# Changing a nanobody against a mannose-specific PTS IIA component

Target, the mannose-specific IIA component of a phosphotransferase system (PTS) from Selenomonadales: MVGVLLTSHGELCKQLMESSAMIAGTAMQMRAVPLEKGENPEAYKERVRAALLELDTGAGVIVLVDVLGGTPYNTVGFLSRTADIQIITGMNLPMVLSLTLERDESSEICDLVEQVSAGARDGIKVLCRKNKEE

Starting nanobody: DVQLVESGGGLVQAGGSLRLSCAASGFTFSKYNMYWGRQAPGKGREWVSGISSNSRLIAYAKSVKGRFTISRDNAKNTLYLQMNNLKPEDTALYYCARSIKNKIGKYYWGQGTQVTVSS

Modelled complex:
């Protein structure tokens, strides 16, 4: 099964997992590693590296990142040189729900990344006078 | 039928070195991430280091980084831990571990090899 790692400045990623679990149940092969306030980036990198080792059981890991260009993003980008990972920025609840509900043993990482990123955008609706096309 | 047999433990003075080995059998060694854990007297089991199946991803606990080196030889089905600059707080029973597919934090454990570091 493809592993999933959620990363963010502070507790956002942990709270997204908790909210997703309330809606869709606890996800398998999923972990959150928040960057703590004042944490040394090298120390954060080691925490992320350890999580990737535990999550990758042979199918690779999808890493969700809160924002492009922050410490979590730069850390995961560096580790992508040596780890089998795919990165999605702009982490939102639709992404986590999609990974909880639609990921199984047969899912391939490249297909899953494409599916989740498209589903994440589709999960954003404007419900005033006009809605996004489905 | 998974078997993990650790060796290389012993008594060593502070500042010394030891090399632990783990002979693996009963599974395709090259397909699994491998780990070292340890348990000091009166404490729970502590994660020490891990290495991916192809050795491209390696991680260490903060307390051992820079002093310990994990490695593996997939042709010999053997996992290694080189321990340098040993300290009394490194005294523990050291375990080899294999991941269980799709079960985070669950491992098959060996029986352990004792490392004792005198001051």
């Amino acid at each position: 099964m493809v592993g999933v790692l959620l990363t963010s400045h502070g507790e956002l990623c942990k709270q997204l997992m908790e909210s997703s679990a309330m809606i869709a149940g606890t996800a398998m092969q999923m972990r959150a590693v928040p960057l703590e306030k004042g944490e040394n980036p090298e120390a954060y990198k080691e925490r992320v590296r350890a999580a990737l080792l535990e999550l990758d059981t042979g199918a690779g890991v999808i890493v969700l990142v809160d924002v492009l260009g922050g410490t979590p993003y730069n850390t995961v980008g560096f580790l992508s040189r040596t780890a089998d990972i795919q990165i999605i920025t702009g982490m939102n609840l639709p992404m986590v729900l999609s990974l909880t509900l639609e990921r199984d043993e047969s899912s391939e990482i490249c297909d899953l990344v494409e599916q989740v990123s498209a589903g994440a955008r589709d999960g954003i609706k404007v419900l005033c006078r006009k809605n996004k096309e489905e | 039928d998974v078997q993990l047999v650790e060796s290389g433990g012993g008594l060593v003075q502070a500042g010394g070195s030891l090399r632990l080995s783990c002979a693996a059998s009963g599974f395709t060694f090259s397909k699994y991430n491998m780990y070292w854990g340890r348990q000091a007297p009166g404490k729970g089991r502590e994660w020490v280091s891990g290495i991916s199946s192809n050795s491209r991803l390696i991680a260490y606990a903060k307390s051992v980084k820079g002093r310990f080196t994990i490695s593996r030889d997939n042709a010999k089905n053997t996992l290694y831990l080189q321990m340098n600059n040993l300290k009394p707080e490194d005294t523990a029973l050291y375990y080899c571990a294999r991941s269980i597919k799709n079960k985070i934090g669950k491992y098959y454990w060996g029986q352990g090899t004792q490392v004792t570091v005198s001051s």

The site centers on the target's helical stretch from E46 to L55, where nonpolar A50, L52 and L53 sit among charged side chains. Target loop residues, including M1, Q29, D56 and E105, extend this surface.

Both the structures and the binding outcomes are computational predictions, not measured by experiment. Numbering is sequential along each chain, not by an antibody scheme. Each mutant is compared with the parent, the best design so far.

## I to L at position 104

Q: What does I to L at position 104, in CDR3, do?

A: The mutant is more likely to bind, by the model, and becomes the parent. Isoleucine rests against target Q29 and L55. Leucine keeps both, reaches R31 and E54, and hydrogen-bonds to Q29 through its backbone. Branching farther from the backbone may fit this patch better.

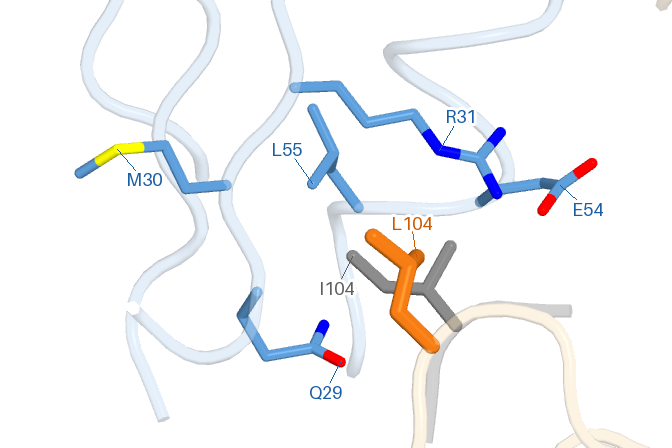
I to L at position 104, with the old side chain gray, the new one orange, and target Q29, R31, E54 and L55 blue. These views use one predicted model apiece and draw its polar contacts as dashes; the discussion ignores those that don't recur across predictions.

## L to F at position 104

Q: How does L to F at position 104 fare?

A: It is predicted to destabilize the complex greatly, so leucine stays. Leucine lies against target Q29, R31, E54 and L55, whereas the mutant cannot be placed reliably. The rigid ring may be too bulky.

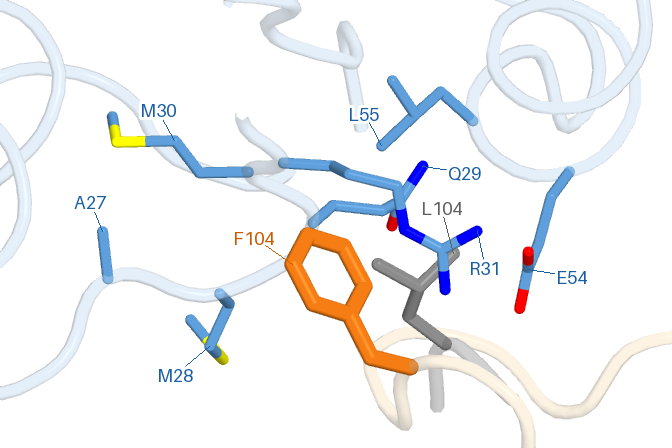
L to F at position 104, near target Q29, R31, E54 and L55.

## S to K at position 99 and K to S at position 103

Q: What follows from S to K at position 99 with K to S at position 103, both in CDR3?

A: By the model, binding is less likely, and the pair is dropped. Unlike binder S99, which has no stable contact, K99 touches target E54 and hydrogen-bonds to its backbone and to Q29. Binder S103 forms a backbone hydrogen bond to Q29, which K103 only grazes. These gains do not explain the result, and neither change can be blamed alone.

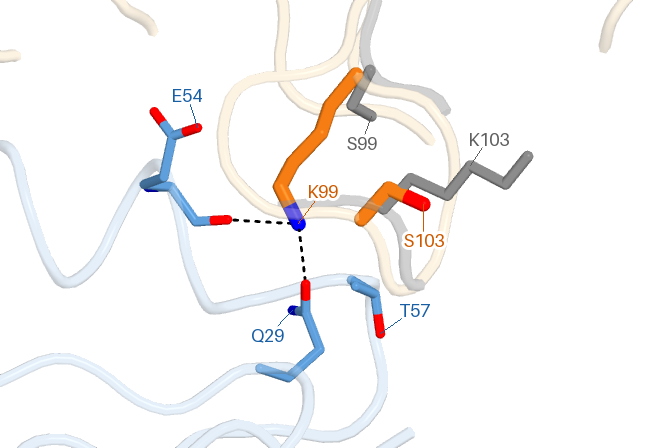
S to K at position 99 and K to S at position 103, with target Q29, E54 and T57.

## Y to F at position 35

Q: What happens with Y to F at position 35, in CDR1?

A: The change is predicted to stabilize the complex greatly and is carried forward. Tyrosine touches target L53 and hydrogen-bonds to its backbone. Phenylalanine gives up that bond and lies against L53 and E54. Binder R56 also gains contact with target T82, and the binder's Y60 backbone bonds to target E46. Perhaps the hydroxyl's bond does not repay the cost of shedding water.

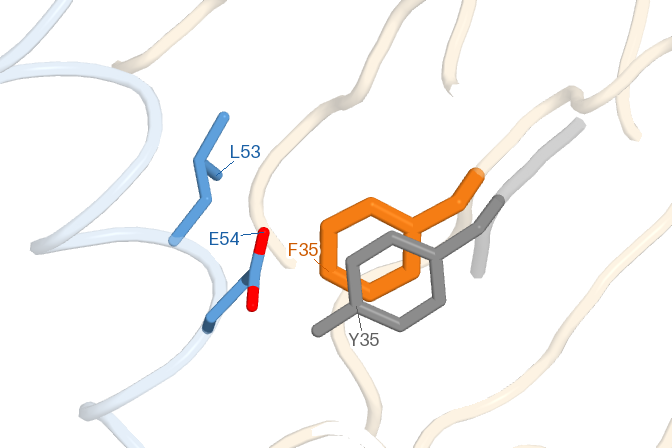
Y to F at position 35, beside target L53 and E54.

## L to D at position 104

Q: What is the effect of L to D at position 104?

A: The model makes this mutant far less likely to bind, and the parent stands. Leucine's fit against target Q29, R31, E54 and L55 gives way to an uncertain pose. Aspartate offers less nonpolar surface and may repel E54.

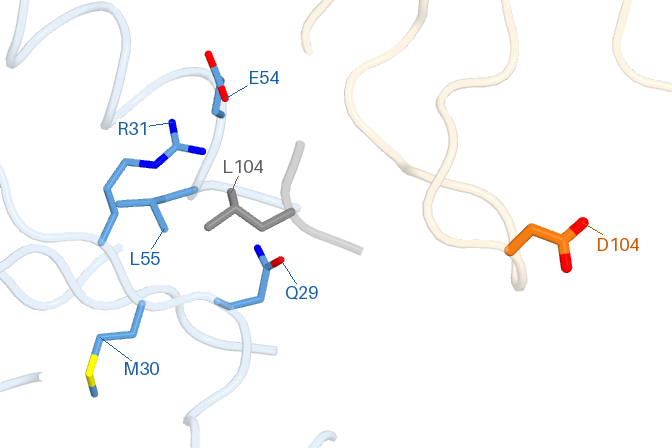
L to D at position 104, overlaid on the parent's pose, with target Q29, R31, E54 and L55.

## I to T at position 58 and S to Q at position 99

Q: What comes of I to T at position 58, in CDR2, with S to Q at position 99?

A: Together they are predicted to stabilize the complex, and both enter the parent. Position 58 remains marginal, skimming target R49 and L53, and now E46. Binder Q99 touches target E54 and hydrogen-bonds to its backbone, which serine does not. That may help, but K99 makes those contacts in a losing mutant, and neither change is tested alone.

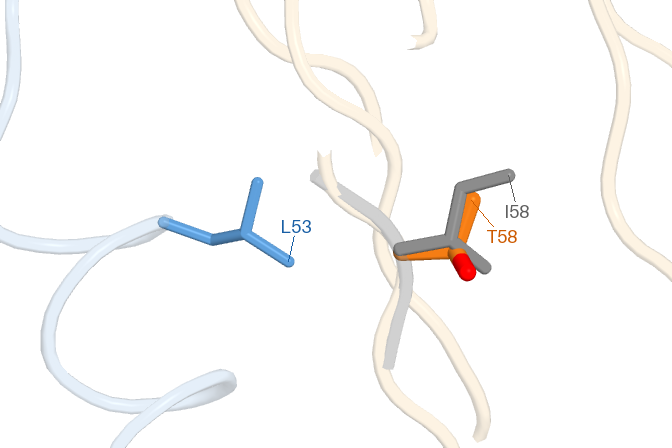
I to T at position 58, near target L53.

## F to Y at position 35

Q: How does this parent respond to F to Y at position 35?

A: Binding becomes far less likely, by the model, so phenylalanine stays. Tyrosine regains its bond to the target's L53 backbone but loses contact with E54, and binder Q99 no longer packs against E54 either. The bond from binder Y60 to target E46 also goes, and a new salt bridge from binder K101 to target E105 apparently cannot compensate. The hydroxyl again seems costly.

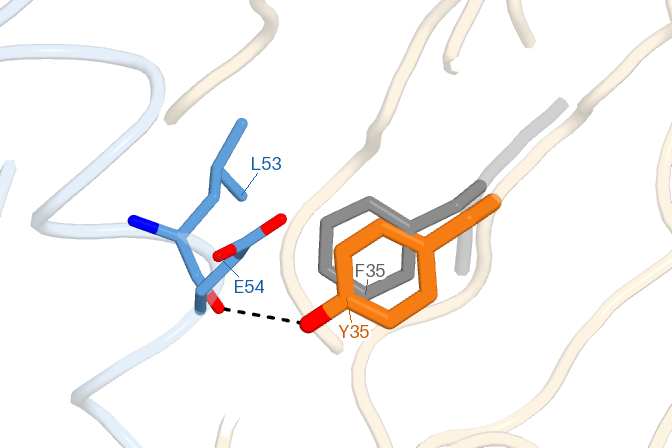
F to Y at position 35, beside target L53 and E54.

## K to Q at position 103

Q: What does K to Q at position 103 do?

A: Predicted stability is essentially unchanged, and lysine is retained. Both side chains only brush target Q29, suggesting that the charge matters little here.

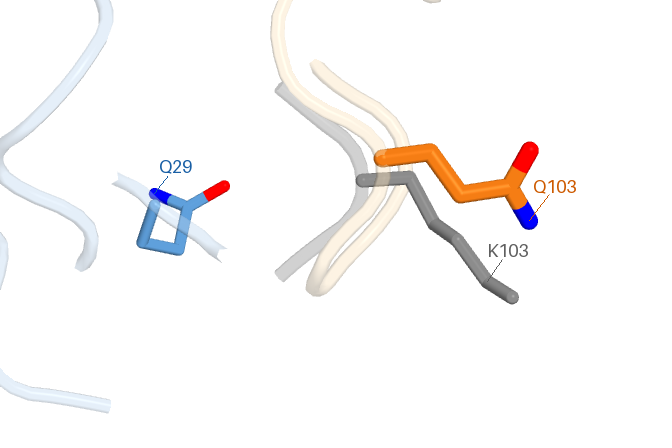
K to Q at position 103, near target Q29.

## A to R at position 59

Q: How does A to R at position 59, in CDR2, fare?

A: A large destabilization is predicted, and the change is discarded. Alanine sits against target R49 and A50, while the mutant has no dependable placement. Arginine probably crowds the helix and may repel R49.

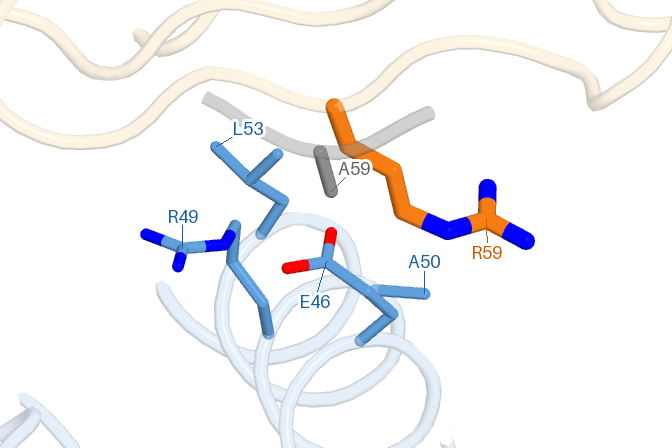
A to R at position 59, with target E46, R49, A50 and L53.

## N to F at position 33 and L to M at position 57

Q: What follows from N to F at position 33, in CDR1, with L to M at position 57, in CDR2?

A: The mutant is far less likely to bind, by the model, and neither change is kept. Binder N33 hydrogen-bonds to the backbone of target L53 and D56, residues that phenylalanine merely lies against. Methionine adds target L52 and A83 to leucine's contacts with R49 and L53, while binder Y60 loses its bond to target E46. The lost hydrogen bonds may outweigh the added packing, though the changes cannot be separated.

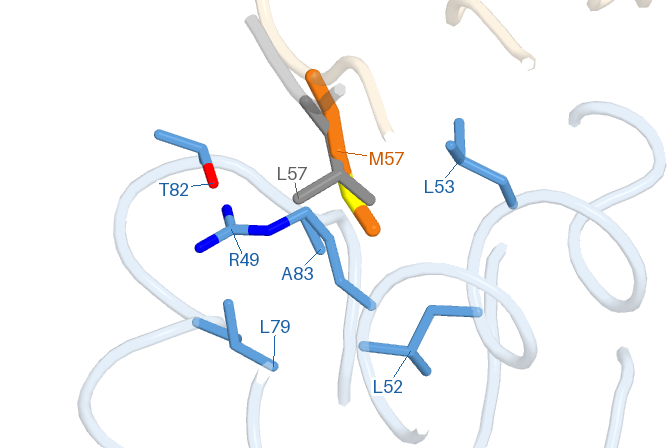
L to M at position 57, with target R49, L52, L53 and A83.

## L to I at position 104

Q: What happens with L to I at position 104 in this parent?

A: It is predicted to destabilize the complex, so leucine remains. Isoleucine touches target Q29, M30 and L55, but loses R31, E54 and the backbone bond to Q29. Binder N102 trades its bond to target M1 for contact with M28 and Q29, and the binder's K103 backbone bonds to Q29. Since leucine and isoleucine are isomers, shape probably decides.

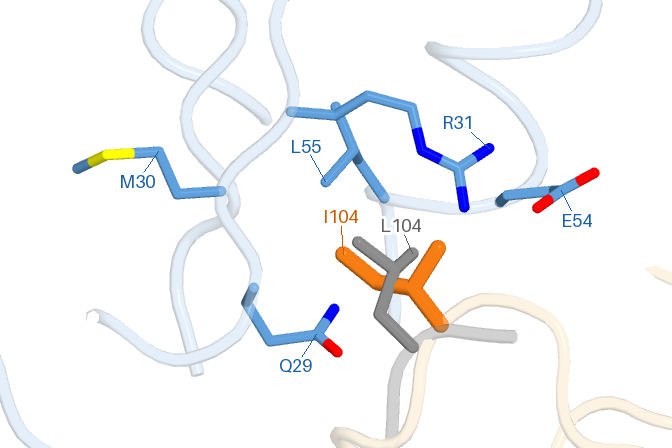
L to I at position 104, with target Q29, M30, R31, E54 and L55.

## Y to D at position 107

Q: What is the effect of Y to D at position 107, in CDR3?

A: The model rates binding far less likely, and the parent stands. Tyrosine hydrogen-bonds to target E54, whereas aspartate finds no lasting partner. Binder Q99 gains target T57, but binder N102 loses its bond to target E105, and binder L104 loses its Q29 bond and R31 contact. Repulsion from E54 may unsettle the loop.

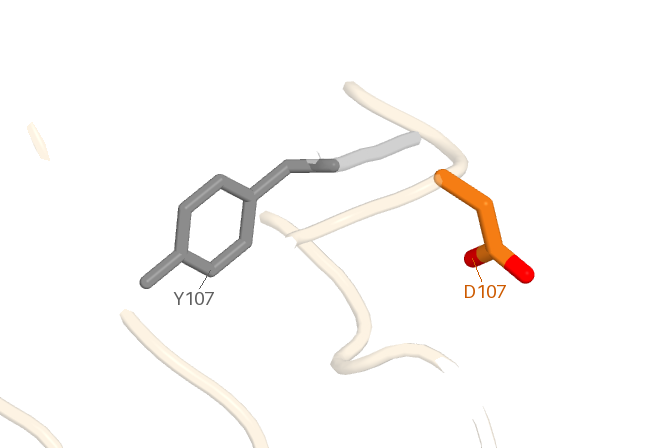
Y to D at position 107, with the parent overlaid on the mutant's pose and no target residue close enough to draw.

## N to Q at position 102 and Y to K at position 107

Q: What comes of N to Q at position 102 with Y to K at position 107, both in CDR3?

A: The mutant is about as likely to bind, by the model, and is not adopted. Glutamine keeps asparagine's bond to target E105 but leaves M1. Lysine replaces tyrosine's hydrogen bond to target E54 with a salt bridge. Among other shifts, binder W47 bonds to E54, while binder L104 loses its bond to target Q29. Gains and losses may cancel.

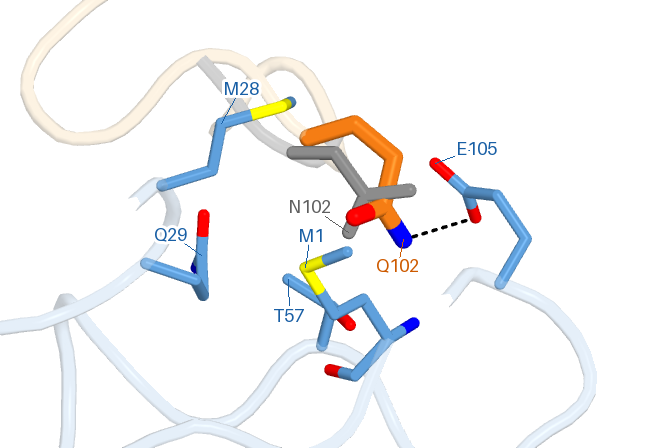
N to Q at position 102, with target M1, M28, Q29, T57 and E105.

## T to M at position 58

Q: What does T to M at position 58 do?

A: The modeled complex is about equally stable, and threonine stays. Both residues only skim target R49 and L53, which may explain the tolerance. Elsewhere, binder N102 gains target M28, and binder L104 loses its packing against target Q29.

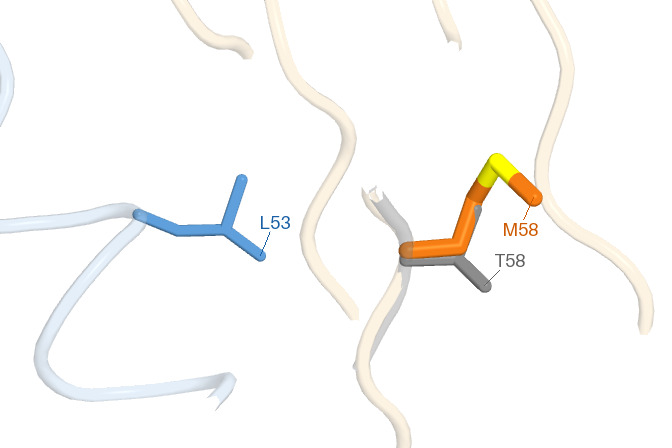
T to M at position 58, near target L53.

## N to M at position 33

Q: How does N to M at position 33 fare?

A: It is predicted to destabilize the complex severely, so asparagine is kept. The mutant cannot be positioned with confidence. Methionine cannot reproduce asparagine's hydrogen bonds to the backbone of target L53 and D56, a plausible cause that also fits phenylalanine here.

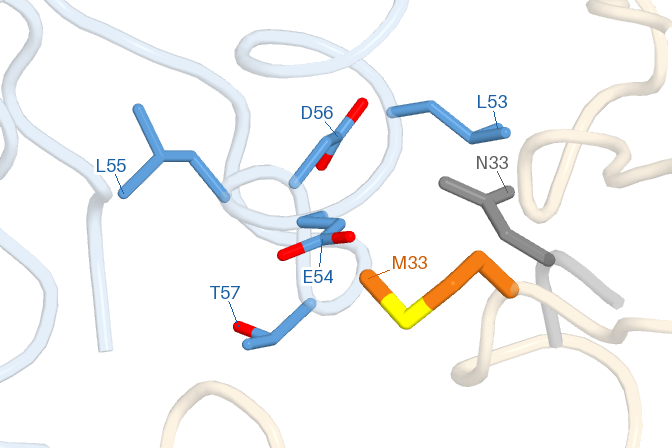
N to M at position 33, with target L53 through T57.

## The best design

The best design is far more likely to bind than the start, by the model, and has a confidently predicted interface. It carries Y to F at position 35, I to T at position 58, S to Q at position 99 and I to L at position 104.

Final sequence: DVQLVESGGGLVQAGGSLRLSCAASGFTFSKYNMFWGRQAPGKGREWVSGISSNSRLTAYAKSVKGRFTISRDNAKNTLYLQMNNLKPEDTALYYCARQIKNKLGKYYWGQGTQVTVSS

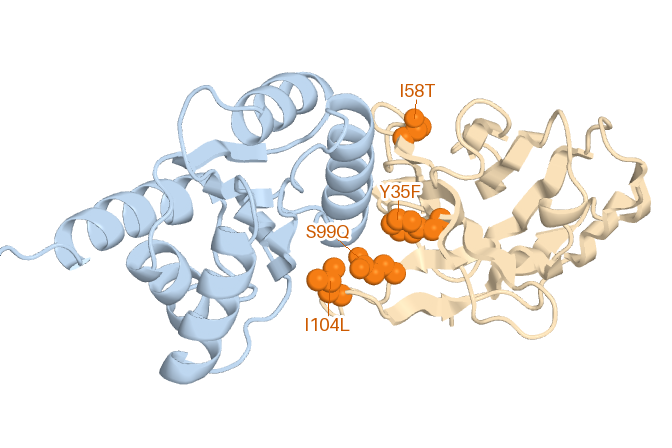
The final complex, with the target pale blue, the binder pale orange and the changed side chains as orange spheres.

## What this target wants

The predictions favor closely fitted side chains around target L53, E54 and L55: a small hydrogen-bonding amide at binder position 33, an aromatic ring without a hydroxyl at 35, and leucine at 104. They also favor a small residue at 59, against target R49 and A50, and a partner for target E54 at 107, either tyrosine or possibly lysine. Glutamine at 99 is supported only as part of a pair, while positions 58 and 103 appear more tolerant.

The predictions argue against large nonpolar residues at 33, tyrosine at 35, arginine at 59, isoleucine or phenylalanine at 104, and aspartate at 104 or 107, near the target's acidic E54.